# Swapping side chains on a minibinder for a sulfur carrier protein

The target was the molybdopterin synthase sulfur carrier subunit from Opitutae: MQITFRYTSQLATAAGAAEEMVEVENGSSLVDLLRDLAAKHDTDFSKFVVDKDGNVAPTLVVAVNGSQVSFEELVSLDKDSEVMLITPMSGG

The starting design was a 65-residue minibinder: SLAFKRFVQKVIDKIKNGELEEEDIYDEVEDFLIKQGYSGYGFYELVDAVTEIIKEVYKYVKRHQ

The two are predicted to dock like this:
């Protein structure tokens, strides 16, 4: 299945693109996808996505197909999805 | 900040429910920042910057309605 990541302006600047597409298996863990995404980028990007322990950054807002998600429970994706990453203001 | 995260979560819900339109975003952001205690020099530059983030969120949410 195809996942499209969309970035807010400062995250897009750090990624060098406003969006990024990946092909993944059905039932993929969203947390694992975010870790993989962060690993593909440098620290200017990854600092907004994961913490030092590899957990999703506590200040990151993540939405799937227009609805926000939380990571208190396992989140798996089973269809083509548009995932938006919304970061706090620049400088934090 | 966790306050910003909660604000964005509320804004997403309002957009989905039809309770917030694009022309309302500036005032929503200003009210949030005032409630957080922001004031002084650079306040309206901060309002403008956050408004632009929320406008991108608005476009995204509307695309999925």
């Amino acid at each position: 299945m195809q996942i499209t990541f969309r970035y807010t302006s400062q995250l897009a600047t750090a990624a060098g693109a406003a969006e990024e597409m990946v092909e993944v298996e059905n039932g993929s863990s969203l947390v694992d996808l975010l870790r993989d995404l962060a690993a593909k980028h440098d620290t200017d990007f990854s600092k907004f996505v994961v913490d030092k322990d590899g957990n999703v950054a506590p200040t990151l807002v993540v939405a799937v197909n227009g609805s926000q998600v939380s990571f208190e429970e396992l989140v798996s994706l089973d269809k083509d999805s548009e995932v938006m990453l919304i970061t706090p203001m620049s400088g934090g | 900040s966790l306050a910003f995260k909660r604000f964005v979560q509320k804004v997403i819900d309002k957009i989905k429910n039809g309770e917030l339109e694009e022309e309302d975003i500036y005032d929503e952001v200003e009210d949030f920042l005032i409630k957080q205690g922001y004031s002084g020099y650079g306040f309206y530059e901060l309002v403008d910057a956050v408004t632009e983030i929320i406008k991108e969120v608005y476009k995204y949410v509307k695309r999925h309605q």

The site combined nonpolar strand residues of the target (V61, M84, I86) with loops bearing N65 to Q68, P88 and M89. Binder helix 1 lay against target V61, Q68 and P88, while helix 3 ran from target M89 to E82. All structures and changes in binding were computed, not measured.

Each mutant was compared with the reference, the best design up to that point. Swaps always refer to the binder.

## 1. F4->D and R63->K

This mutant ranked far worse than the start and had no reliable pose. Binder F4 had rested on target P88, and binder R63 had formed a salt bridge with target E82. Disturbing either contact could have been responsible.

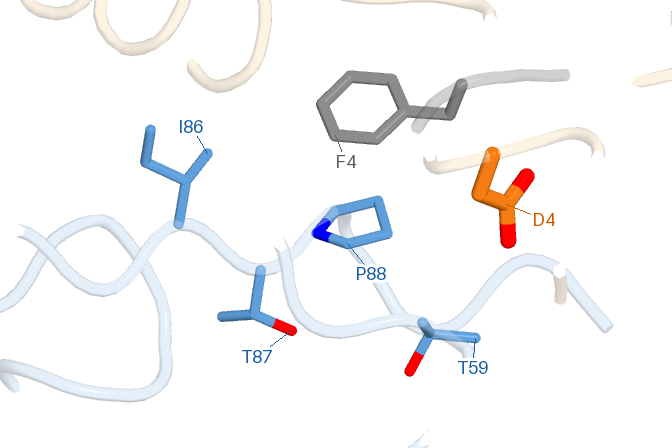
F4->D near target I86 and P88, with the old side chain gray, the new one orange and target residues blue. Only one of the repeated predictions is pictured each time, with dashes for its possible hydrogen bonds; the discussion ignores those that don't recur across predictions.

## 2. D13->N and Y60->F

These swaps were predicted to be neutral and were not kept. Binder position 13 only grazed target Q68 either way. Lacking a hydroxyl, binder F60 lost the hydrogen bonds to the target backbone at A63, N65, G66 and E82 but still packed there, suggesting that the ring mattered more.

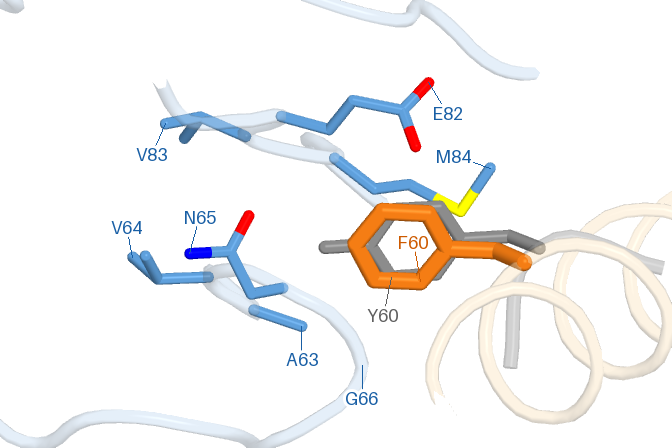
Y60->F among target A63, N65, G66, E82 and M84.

## 3. F4->D and V8->I

This helix 1 mutant was more likely to bind, by the model, and became the reference. Binder D4 stayed against target P88 and added hydrogen bonds to target S90 and the M89 and S90 backbone. The larger binder I8 kept target V61 and I86 and also reached M89. Elsewhere, binder L2 met target T59, and binder Y38 bonded to target S90. Both polar pairing and fuller packing may have helped.

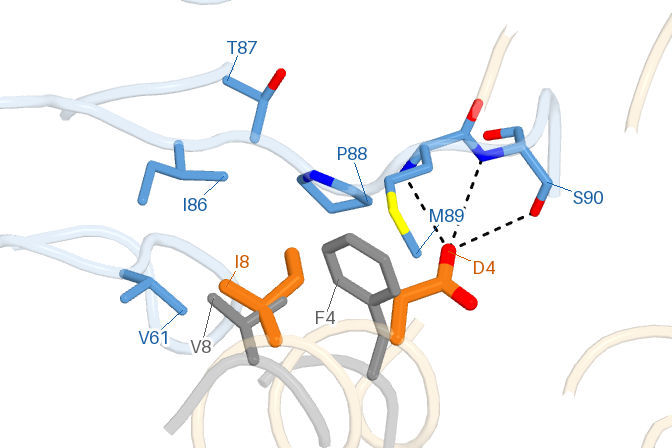
F4->D and V8->I beside target V61, I86, P88, M89 and S90.

## 4. Q9->S and V61->Q

The pair was predicted to be strongly deleterious, leaving the binder's placement uncertain. Binder Q9 had packed against and hydrogen-bonded to target Q68, which serine may have been too short to reach. Binder V61 had only brushed target G66, although its swap could also have contributed.

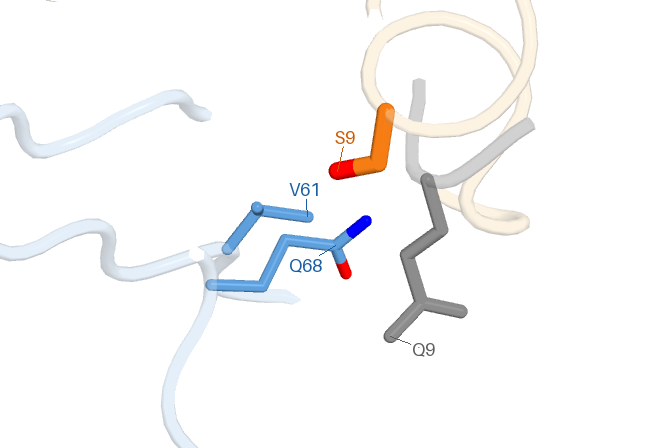
Q9->S overlaid on the reference pose, near target V61 and Q68.

## 5. I12->K and K16->E

By the model, this mutant was much less likely to bind, and no dependable complex emerged. Binder I12 had leaned on target Q68, and binder K16 had hydrogen-bonded to target S67. Adding one charge and reversing another plausibly disrupted this end of helix 1.

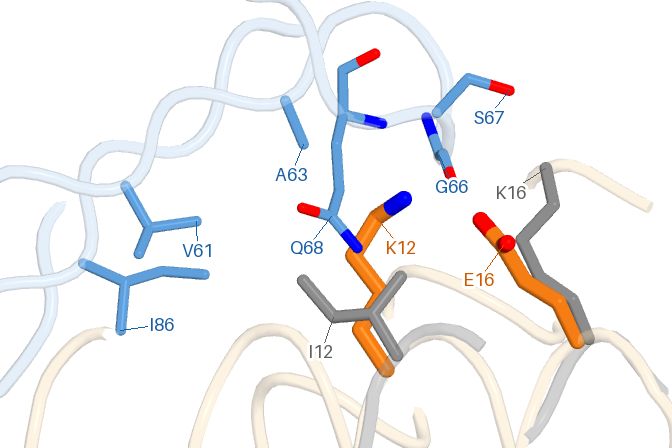
I12->K and K16->E overlaid on the reference pose, near target S67 and Q68.

## 6. S1->Q and I8->Y

The mutant ranked far worse and could not be placed with confidence. Binder S1 had been peripheral, whereas I8 had nestled among target V61, I86 and M89. Tyrosine was probably too bulky or polar for that patch.

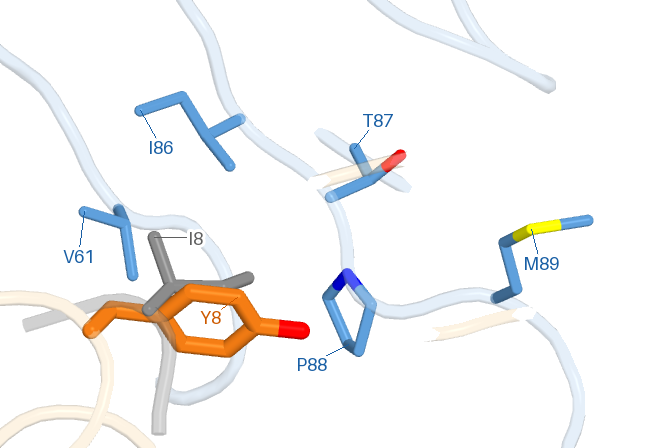
I8->Y among target V61, I86 and M89.

## 7. D4->T and D13->N

Replacing these aspartates was predicted to be highly deleterious, with no trustworthy pose. Binder D4 had hydrogen-bonded to target M89 and S90, and in this reference binder D13 had bonded to target Q68. The earlier tolerance of D13->N therefore did not clear it here.

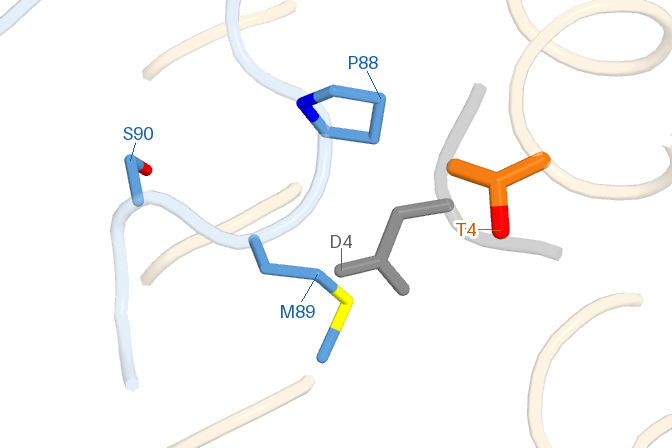
D4->T beside target P88, M89 and S90.

## 8. D4->Y and E56->D

This combination ranked far below the reference. Binder Y4 packed against target V61, P88 and M89, exchanging aspartate's hydrogen bonds for bonding to the target T87 backbone. Binder D56 reached target T8 and S9. However, binder L2 and K5 left target T59, and the binder Q9 backbone released target Q68, suggesting that the new contacts displaced helix 1.

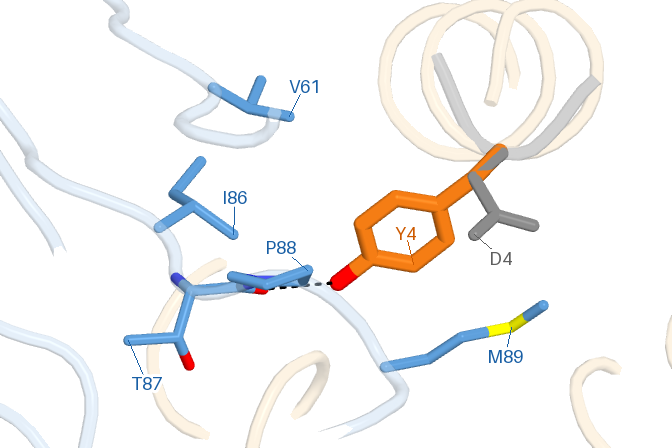
D4->Y near target V61, T87, P88 and M89, with the old binder overlaid on the new pose.

## 9. I8->V and D24->E

Binding became much less likely, by the model, and the pose was uncertain. Binder D24, in helix 2, had made no lasting target contact, so suspicion fell on shortening I8 beside target M89. Mutant 1 had also combined D4 with V8, hinting that aspartate needed the larger neighbour.

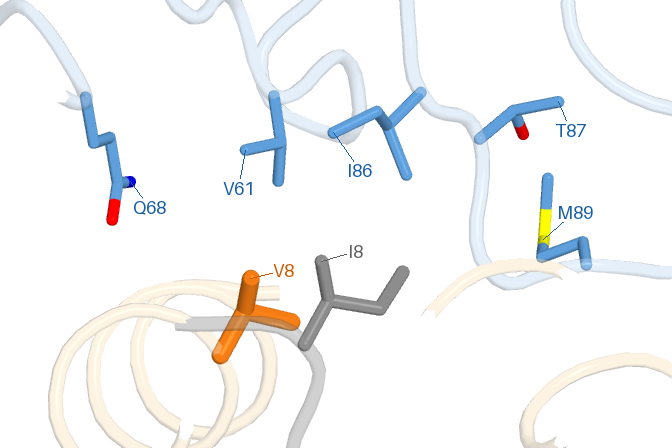
I8->V near target V61, I86 and M89.

## 10. F7->Y and I12->A

These helix 1 swaps were predicted to be strongly deleterious and gave no reliable complex. Binder F7 had touched target M89, and binder I12 target Q68. A hydroxyl beside methionine or a gap left by alanine could each have spoiled the packing.

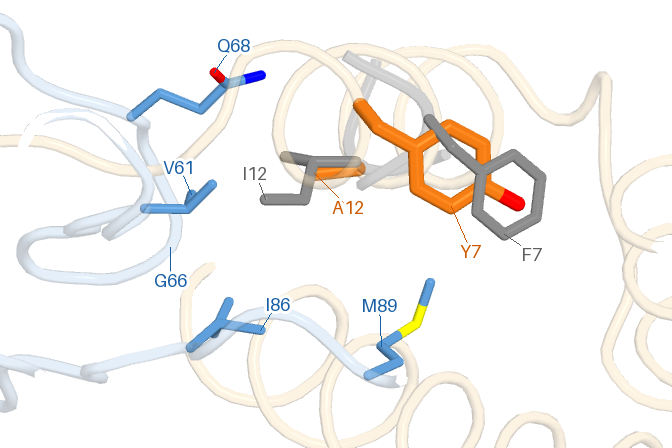
F7->Y and I12->A overlaid on the reference pose, near target Q68 and M89.

## 11. D4->E and V57->F

This mutant ranked much worse. Binder E4 still hydrogen-bonded to target S90, but no longer to the target M89 backbone. In helix 3, F57 kept target M84 and I86 and added A63. These modest changes did not explain so large a drop.

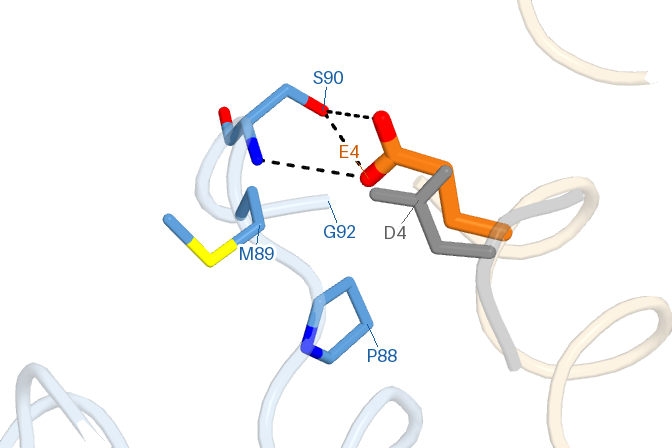
D4->E beside target P88, M89, S90 and G92.

## 12. I12->T and V50->I

The model made this mutant far less likely to bind and left its position unresolved. Binder I12 had packed against target Q68, and binder V50 against target M89. Lysine, alanine and threonine at binder position 12 had all accompanied large drops, suggesting a need for nonpolar bulk, though none was tested alone.

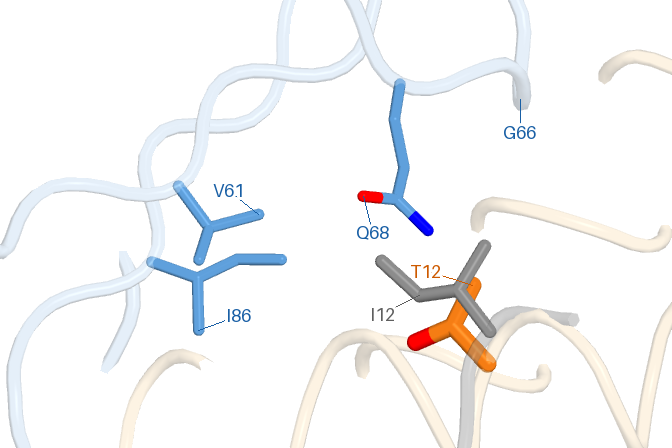
I12->T overlaid on the reference pose, near target V61 and Q68.

## 13. L2->I and I53->D

The pair was predicted to be beneficial and joined D4 and I8 in the new reference. Binder I2 only skimmed target T59, where leucine had packed. In helix 3, I53 had lain against target T8, S9 and M89. Aspartate kept the T8 contact and hydrogen-bonded to the side chain and backbone of target S9. This polar match seemed the likelier source of the gain.

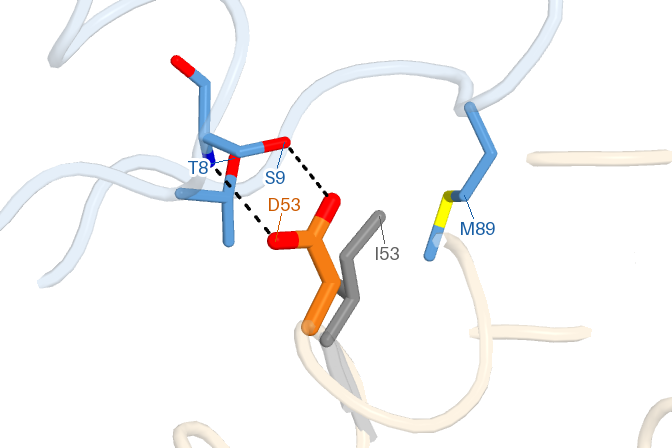
I53->D beside target T8, S9 and M89.

## 14. Q9->H and H64->K

The mutant ranked far worse than the new reference. Binder H9 packed against target V61 and Q68 but lost the backbone hydrogen bond to the latter. Binder K64 replaced a hydrogen bond to target E82 with a salt bridge. The loss in helix 1 may have outweighed any benefit of that charge pair.

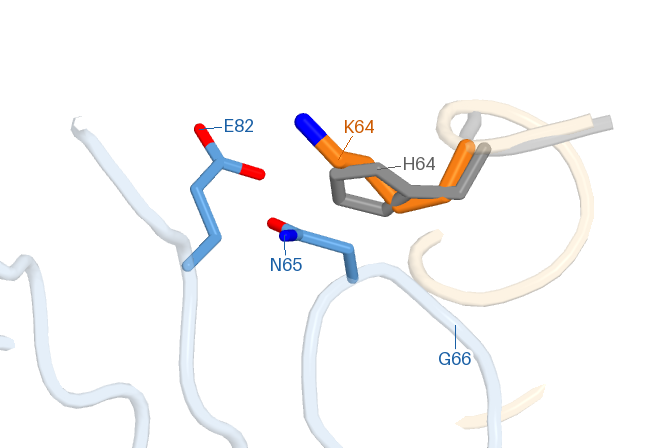
H64->K near target N65, G66 and E82.

## 15. Y60->D and H64->F

These helix 3 swaps were predicted to be severely deleterious, and no credible pose remained. They removed the binder Y60 ring from target A63, G66 and M84, along with the binder H64 group that bonded to target E82. Since phenylalanine had been tolerated at position 60, losing the ring was a plausible cause.

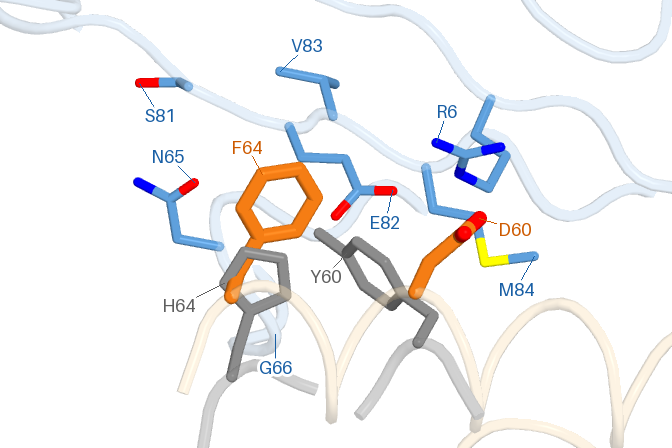
Y60->D and H64->F overlaid on the reference pose, near target N65, G66, E82 and M84.

## 16. V61->Y and R63->V

This mutant was much less likely to bind, by the model, and lacked a dependable pose. Valine could not reproduce the salt bridge from binder R63 to target E82, although it removed a like charge near target R6. Tyrosine may also have crowded target G66.

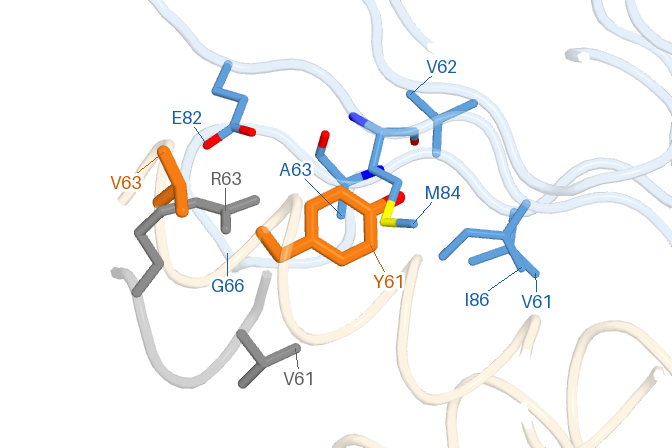
V61->Y and R63->V overlaid on the reference pose, near target G66, E82 and M84.

## 17. D4->F and V50->T

The mutant ranked about level with the reference, which was retained. In that reference, binder D4 only packed against target P88, without its earlier hydrogen bonds. Binder F4 spread across target V61, I86, T87 and P88, while binder T50 nearly lost target M89 and binder I12 and D13 released target Q68. Gains and losses may have cancelled.

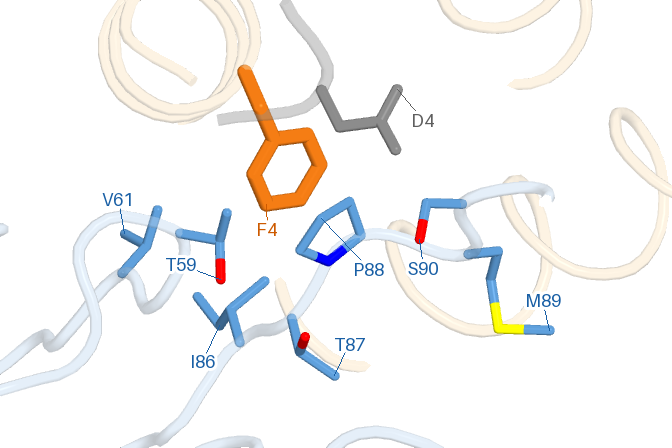
D4->F among target V61, I86, T87 and P88.

## 18. L46->F and D53->P

These swaps were predicted to be deleterious and were discarded. Binder F46 gained packing against target S90. Binder P53 still touched target T8 but lost the hydrogen bonds to target S9, and proline may also have strained helix 3.

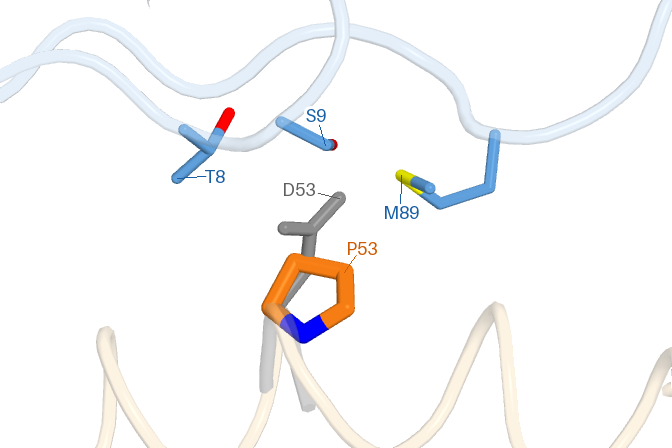
D53->P beside target T8, S9 and M89.

## The final design and what the target favored

Mutant 13 was the best overall and ranked far better than the start, with a confidently predicted interface. It carried L2->I, F4->D, V8->I and I53->D.

Final sequence: SIADKRFIQKVIDKIKNGELEEEDIYDEVEDFLIKQGYSGYGFYELVDAVTEDIKEVYKYVKRHQ

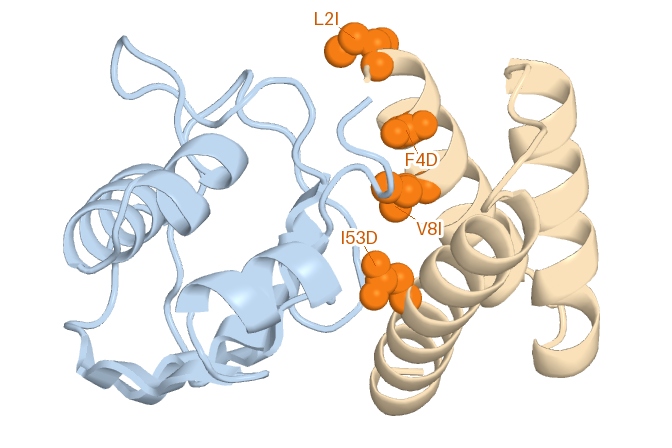
The final complex, with the target pale blue, the binder pale orange and side chains changed from the start as orange spheres.

Because swaps came in pairs, preferences at single positions remained inferences. On binder helix 1, the predictions favored isoleucine at position 8 against target V61 and I86, with Q9 and I12 holding target Q68. Binder position 4, beside target P88, accepted phenylalanine or, alongside I8, aspartate. Mutants with threonine, tyrosine or glutamate there ranked far worse.

On binder helix 3, the predictions favored a hydrogen-bonding aspartate at 53 facing target S9, a compact nonpolar residue at 57, an aromatic ring at 60 over target A63 and M84, and R63 and H64 as partners for target E82. They argued against aromatic bulk at binder positions 8 and 57, small or charged residues at 12, proline at 53, and replacing the glutamine at 9.